# Side-chain changes in a minibinder for a Streptomyces restriction endonuclease

The target is a restriction endonuclease from Streptomyces, possibly a single domain of it.

Target sequence: MAEQRPGPGSVEAKDLELIYKHFDGRKHDFETVASAVAARVLRGAGNSYVEGWLTRRSGDGGADFVGRLDIGIGLAGTSLVVLGQAKCVRLDNLVTAEQIARVVARLRRGWIGVYVTTGAYSVPTQTEMIEDQYPIYLVSLGG

Starting binder sequence: SILSILISRAVRLLGMPPEDFFEVLKKMIEALKEKKKSEESKEEVIFFIIVLIVILRVFQRQDPGSSGEEREQFRRFYRELRELVEDLEEQMQ

Every structure and outcome here is computed, and none comes from a binding measurement.

## 1. Binder positions 61 and 62

Changing arginine 61 to glutamate and glutamine 62 to asparagine is predicted to destabilize the complex greatly. On binder helix 3, Arg61 hydrogen-bonds to the backbone of target Ser140 and Leu141, which glutamate, lacking a side-chain donor, cannot do. The shorter Asn62 touches target Arg40 but no longer Val41. The starting design remains the current lead.

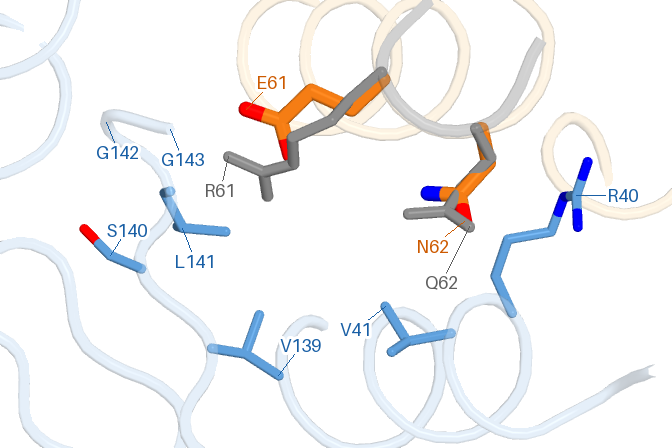
Arginine 61 to glutamate and glutamine 62 to asparagine near target Arg40, Val41, Ser140 and Leu141, with old side chains gray, new ones orange and target residues blue. In every panel, a dashed line is a polar contact in that particular model; the text follows the consensus of the predictions, so the two can differ.

## 2. Binder positions 58 and 59

With valine 58 to tyrosine and phenylalanine 59 to tryptophan in place, modelled engagement is far worse than with the current lead. Val58 and Phe59 rest against target Val37 and Arg40, respectively. The larger rings may crowd this patch, but no reliable pose emerges to confirm it. Neither change is kept.

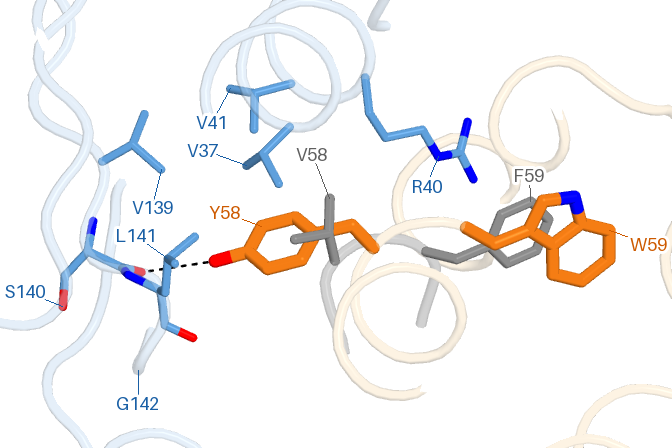
Valine 58 to tyrosine and phenylalanine 59 to tryptophan near target Val37 and Arg40.

## 3. Binder positions 15 and 64

Checked in silico, glycine 15 to alanine with proline 64 to phenylalanine looks like an upgrade. Position 15, on helix 1, only grazes target Arg40 and Arg43 before and after, and loop position 64 makes no lasting contact. Alanine may steady the helix, but the changed residues' contacts do not explain the gain. Elsewhere, binder Ile50 and Ile53 gain packing on target Phe23 and Ile19, respectively. This candidate becomes the current lead.

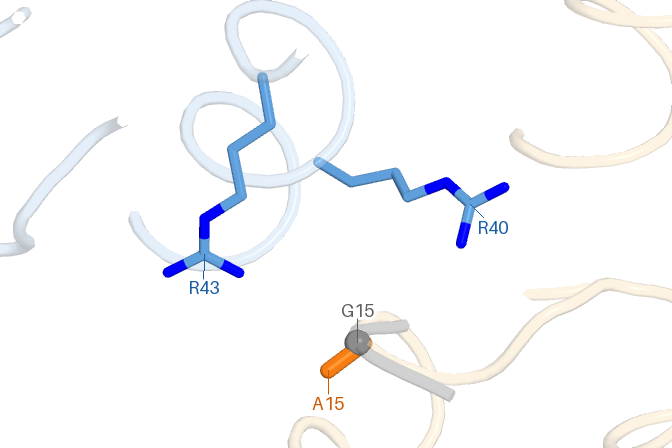
Glycine 15 to alanine near target Arg40 and Arg43.

## 4. Binder positions 7 and 54

Predicted affinity after changing isoleucine 7 to asparagine and valine 54 to glutamine is sharply reduced. In the current lead, Ile7 contacts target Asp29 and Thr32, while Val54 sits among target Ile19, Val33 and Leu141. Burying an amide in that nonpolar cluster is probably costly, although the candidate has no trustworthy pose. It is dropped.

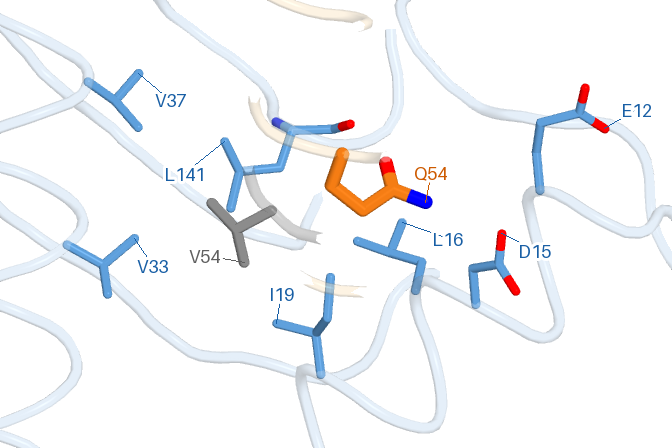
Valine 54 to glutamine near target Ile19, Val33 and Leu141.

## 5. Binder positions 53 and 59

Changing isoleucine 53 to arginine and phenylalanine 59 to alanine strongly destabilizes the modelled complex. Position 53 trades packing on target Ile19 for a salt bridge with target Asp15, and Ala59 still touches target Arg40. The binder shifts, suggesting that the new charge pair does not make up for the disturbed fit. The current lead stands.

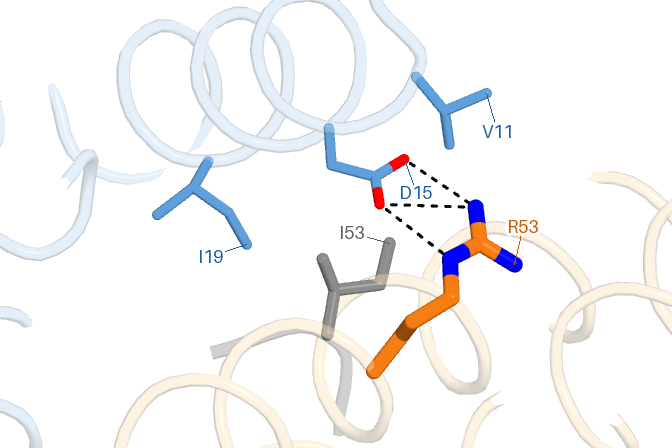
Isoleucine 53 to arginine near target Asp15 and Ile19.

## 6. Binder positions 3 and 47

With leucine 3 to valine and phenylalanine 47 to glutamate in place, predicted engagement falls far below the current lead's. Position 3 stays peripheral. Phe47 lies against target His22 and Arg26; glutamate keeps the His22 contact and pairs with Arg26, but approaches target Asp29. Repulsion there and loss of the ring may outweigh the salt bridge. Both changes are discarded.

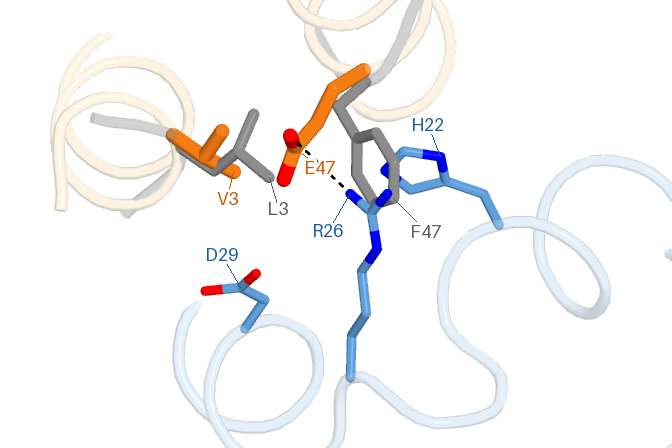
Phenylalanine 47 to glutamate and leucine 3 to valine near target His22, Arg26 and Asp29.

## 7. Binder positions 50 and 62

In silico, isoleucine 50 to alanine with glutamine 62 to asparagine looks like a major downgrade. Ile50 packs against target Leu18, Ile19, His22 and Phe23, a patch that alanine scarcely reaches. Asn62 loses the glutamine's hydrogen bond to target Arg40. Both side chains appear too short, and neither is kept.

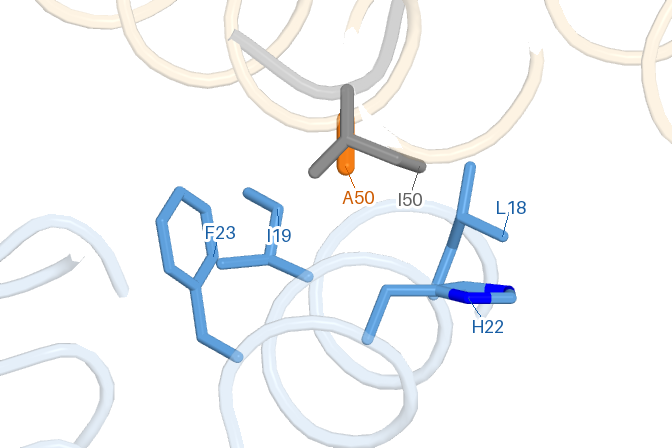
Isoleucine 50 to alanine near target Leu18, Ile19, His22 and Phe23.

## 8. Binder positions 58 and 59

Computed affinity after changing valine 58 to isoleucine and phenylalanine 59 to isoleucine is much reduced. Ile58 extends its contacts from target Val37 to Arg40 and Leu141, but Ile59 loses target Arg40. Binder helix 1 also gives up contacts with target Val33 and Val37, so added bulk may compromise neighboring packing. The current lead is retained.

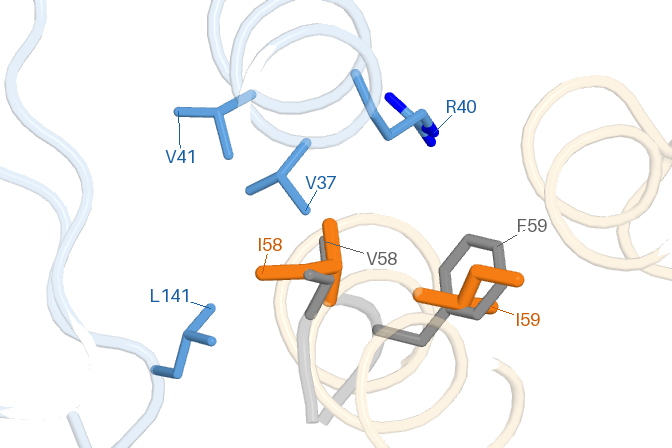
Valine 58 to isoleucine and phenylalanine 59 to isoleucine near target Val37, Arg40 and Leu141.

## 9. Binder positions 14 and 82

Changing leucine 14 to aspartate and arginine 82 to glutamate is predicted to destabilize the complex severely. Leu14 covers target Ala36, Val37 and Arg40, and Arg82, on helix 4, forms a salt bridge with target Asp15. The changes would put charge on a largely nonpolar patch and set acid against acid. No dependable pose results, and the candidate is dropped.

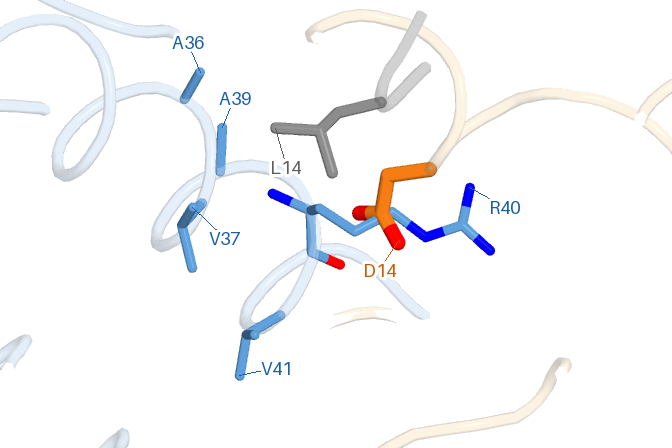
Leucine 14 to aspartate, overlaid on the earlier design's pose, near target Ala36, Val37 and Arg40.

## 10. Binder positions 7 and 46

With isoleucine 7 to leucine and isoleucine 46 to glutamine in place, the target is expected to be engaged worse than by the current lead. Leu7 leaves target Asp29 and Thr32 and merely brushes Phe23, while Gln46 loses the isoleucine's contact with target His22. The binder shifts, hinting that shape matters alongside hydrophobicity. Neither change is adopted.

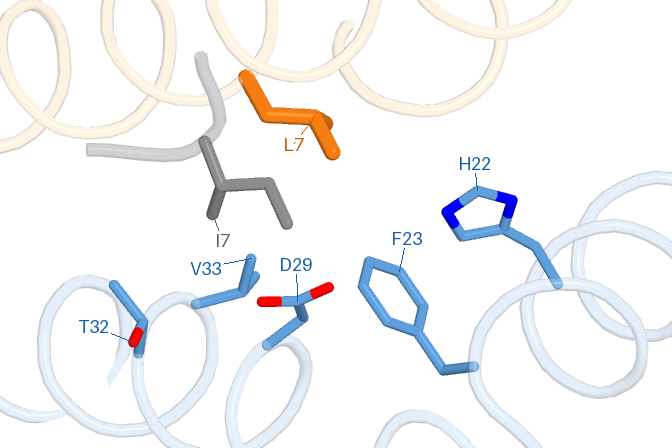
Isoleucine 7 to leucine near target Phe23, Asp29 and Thr32.

## 11. Binder positions 62 and 89

Checked in silico, glutamine 62 to serine with glutamate 89 to alanine looks like a large downgrade. Ser62 loses the hydrogen bond to target Arg40. On helix 4, Ala89 forfeits a salt bridge with target Lys21 and a hydrogen bond to target His22. The pose moves, perhaps because these polar contacts help position the binder. The current lead stays.

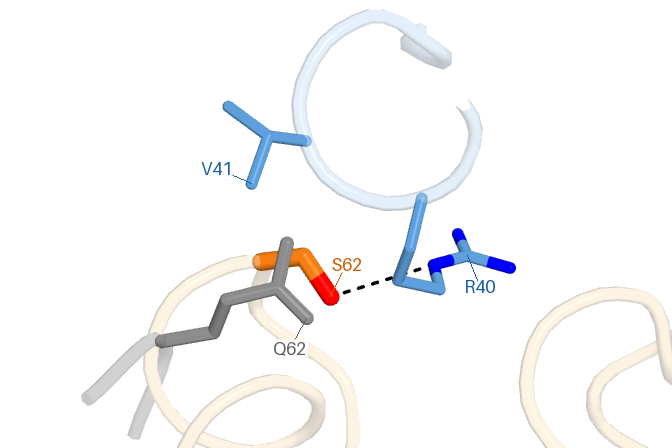
Glutamine 62 to serine near target Arg40 and Val41.

## 12. Binder positions 4 and 47

Predicted affinity after changing serine 4 to threonine and phenylalanine 47 to asparagine is greatly reduced. Ser4 hydrogen-bonds to target Asp29, and Phe47 covers target His22 and Arg26. Like glutamate earlier, asparagine lacks the ring's broad surface, a plausible cause, though no credible pose is available. The candidate is set aside.

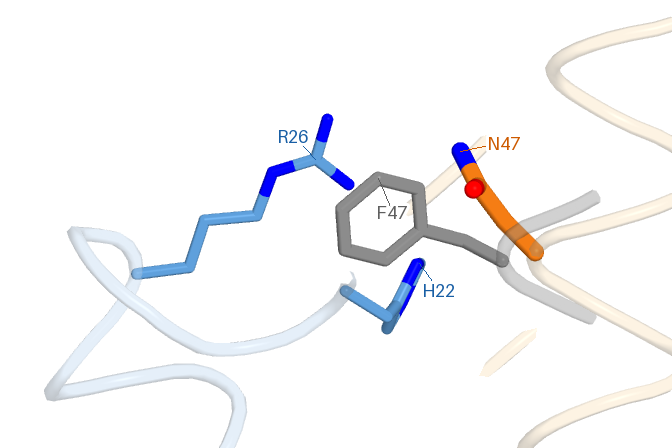
Phenylalanine 47 to asparagine near target His22 and Arg26.

## 13. Binder positions 4 and 16

Changing serine 4 to asparagine and methionine 16 to glycine strongly destabilizes the computed complex. Asn4 loses the hydrogen bond to target Asp29, and loop residue 16 loses its backbone hydrogen bond to target Arg40. Binder Val11 also leaves target Val33 and Ala36, so a more flexible loop may unsettle helix 1. Neither change is kept.

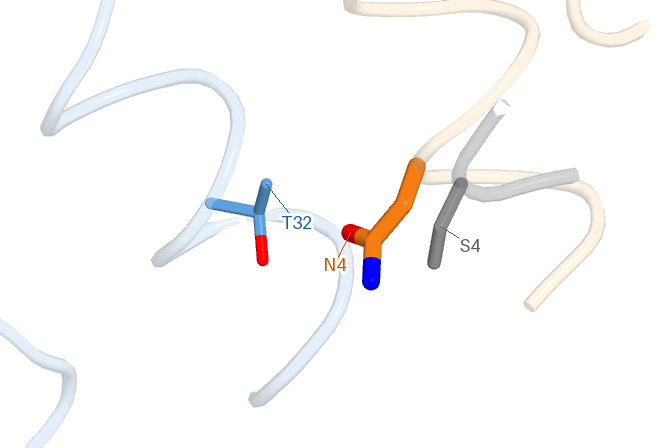
Serine 4 to asparagine near target Thr32, with the old binder overlaid on the new pose.

## 14. Binder positions 50 and 51

With isoleucine 50 to serine and valine 51 to serine in place, modelled engagement is far worse than with the current lead. Val51 only skims target Phe23 and Val33, whereas Ile50 fills the patch around target Ile19 and Phe23. Serine, like alanine, is probably too small there, and is polar besides. No reliable pose is found, and the current lead stands.

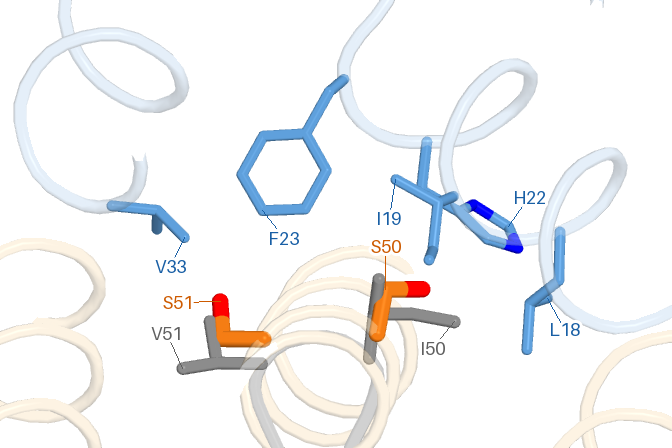
Isoleucine 50 to serine and valine 51 to serine near target Ile19, Phe23 and Val33.

## 15. Binder positions 11 and 60

In silico, valine 11 to leucine with glutamine 60 to glutamate looks like an upgrade. Leu11 keeps the valine's contacts with target Val33 and Ala36 and adds Thr32, while position 60 makes no stable contact either way. Binder Asp63 gains a salt bridge with target Arg40, and binder Ser4 loses its bond to target Asp29. Fuller packing may explain the gain, though neither change is tested alone. This candidate becomes the current lead.

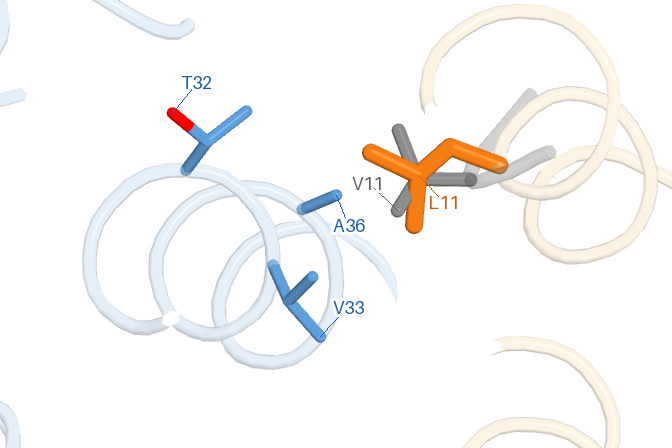
Valine 11 to leucine near target Thr32, Val33 and Ala36.

## 16. Binder positions 14 and 43

Expected affinity after changing leucine 14 to alanine and glutamate 43 to arginine is sharply reduced. Ala14 loses target Ala36 and Val37 and hardly reaches Arg40; as with aspartate, the leucine's nonpolar bulk is probably missed. Arg43, on binder helix 3, cannot keep the glutamate's salt bridge with target Arg26. Both changes are discarded.

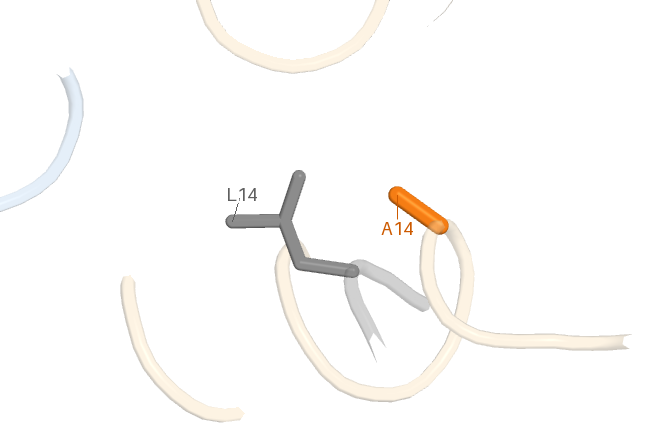
Leucine 14 to alanine, with the old binder overlaid on the new pose and no target residue near enough to draw.

## Best design and target preferences

Candidate 15 is the best overall, carrying Leu11, Ala15, Glu60 and Phe64. It is predicted to bind far better than the starting design, with a confidently modelled interface.

Final binder sequence: SILSILISRALRLLAMPPEDFFEVLKKMIEALKEKKKSEESKEEVIFFIIVLIVILRVFERQDFGSSGEEREQFRRFYRELRELVEDLEEQMQ

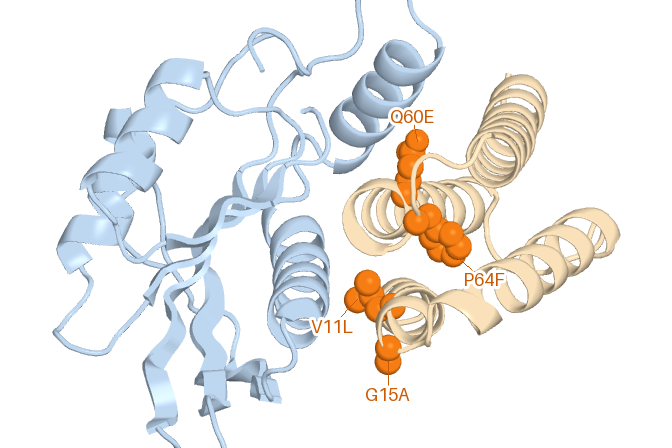
The final complex, with the target pale blue, the binder pale orange and side chains that differ from the start as orange spheres.

Because changes come in pairs, individual preferences are inferences. The predictions favor a closely fitted nonpolar center: binder Leu11 and Leu14 over target Val33, Ala36 and Val37, and binder Ile50, Ile53 and Val54 over target Leu18, Ile19, Phe23 and Leu141. They also favor a compact valine at binder position 58 and phenylalanines at 47 and 59, against target Arg26 and Arg40, respectively.

Around this center, they favor long donor side chains, binder Arg61 and Gln62, near target Ser140 and Arg40. Complementary charges complete the rim: binder Glu43, Asp63, Arg82 and Glu89 pair with target Arg26, Arg40, Asp15 and Lys21, respectively. The predictions disfavor shrinking central side chains or making them polar, enlarging position 58, reversing paired charges, and trading nonpolar packing for a new salt bridge.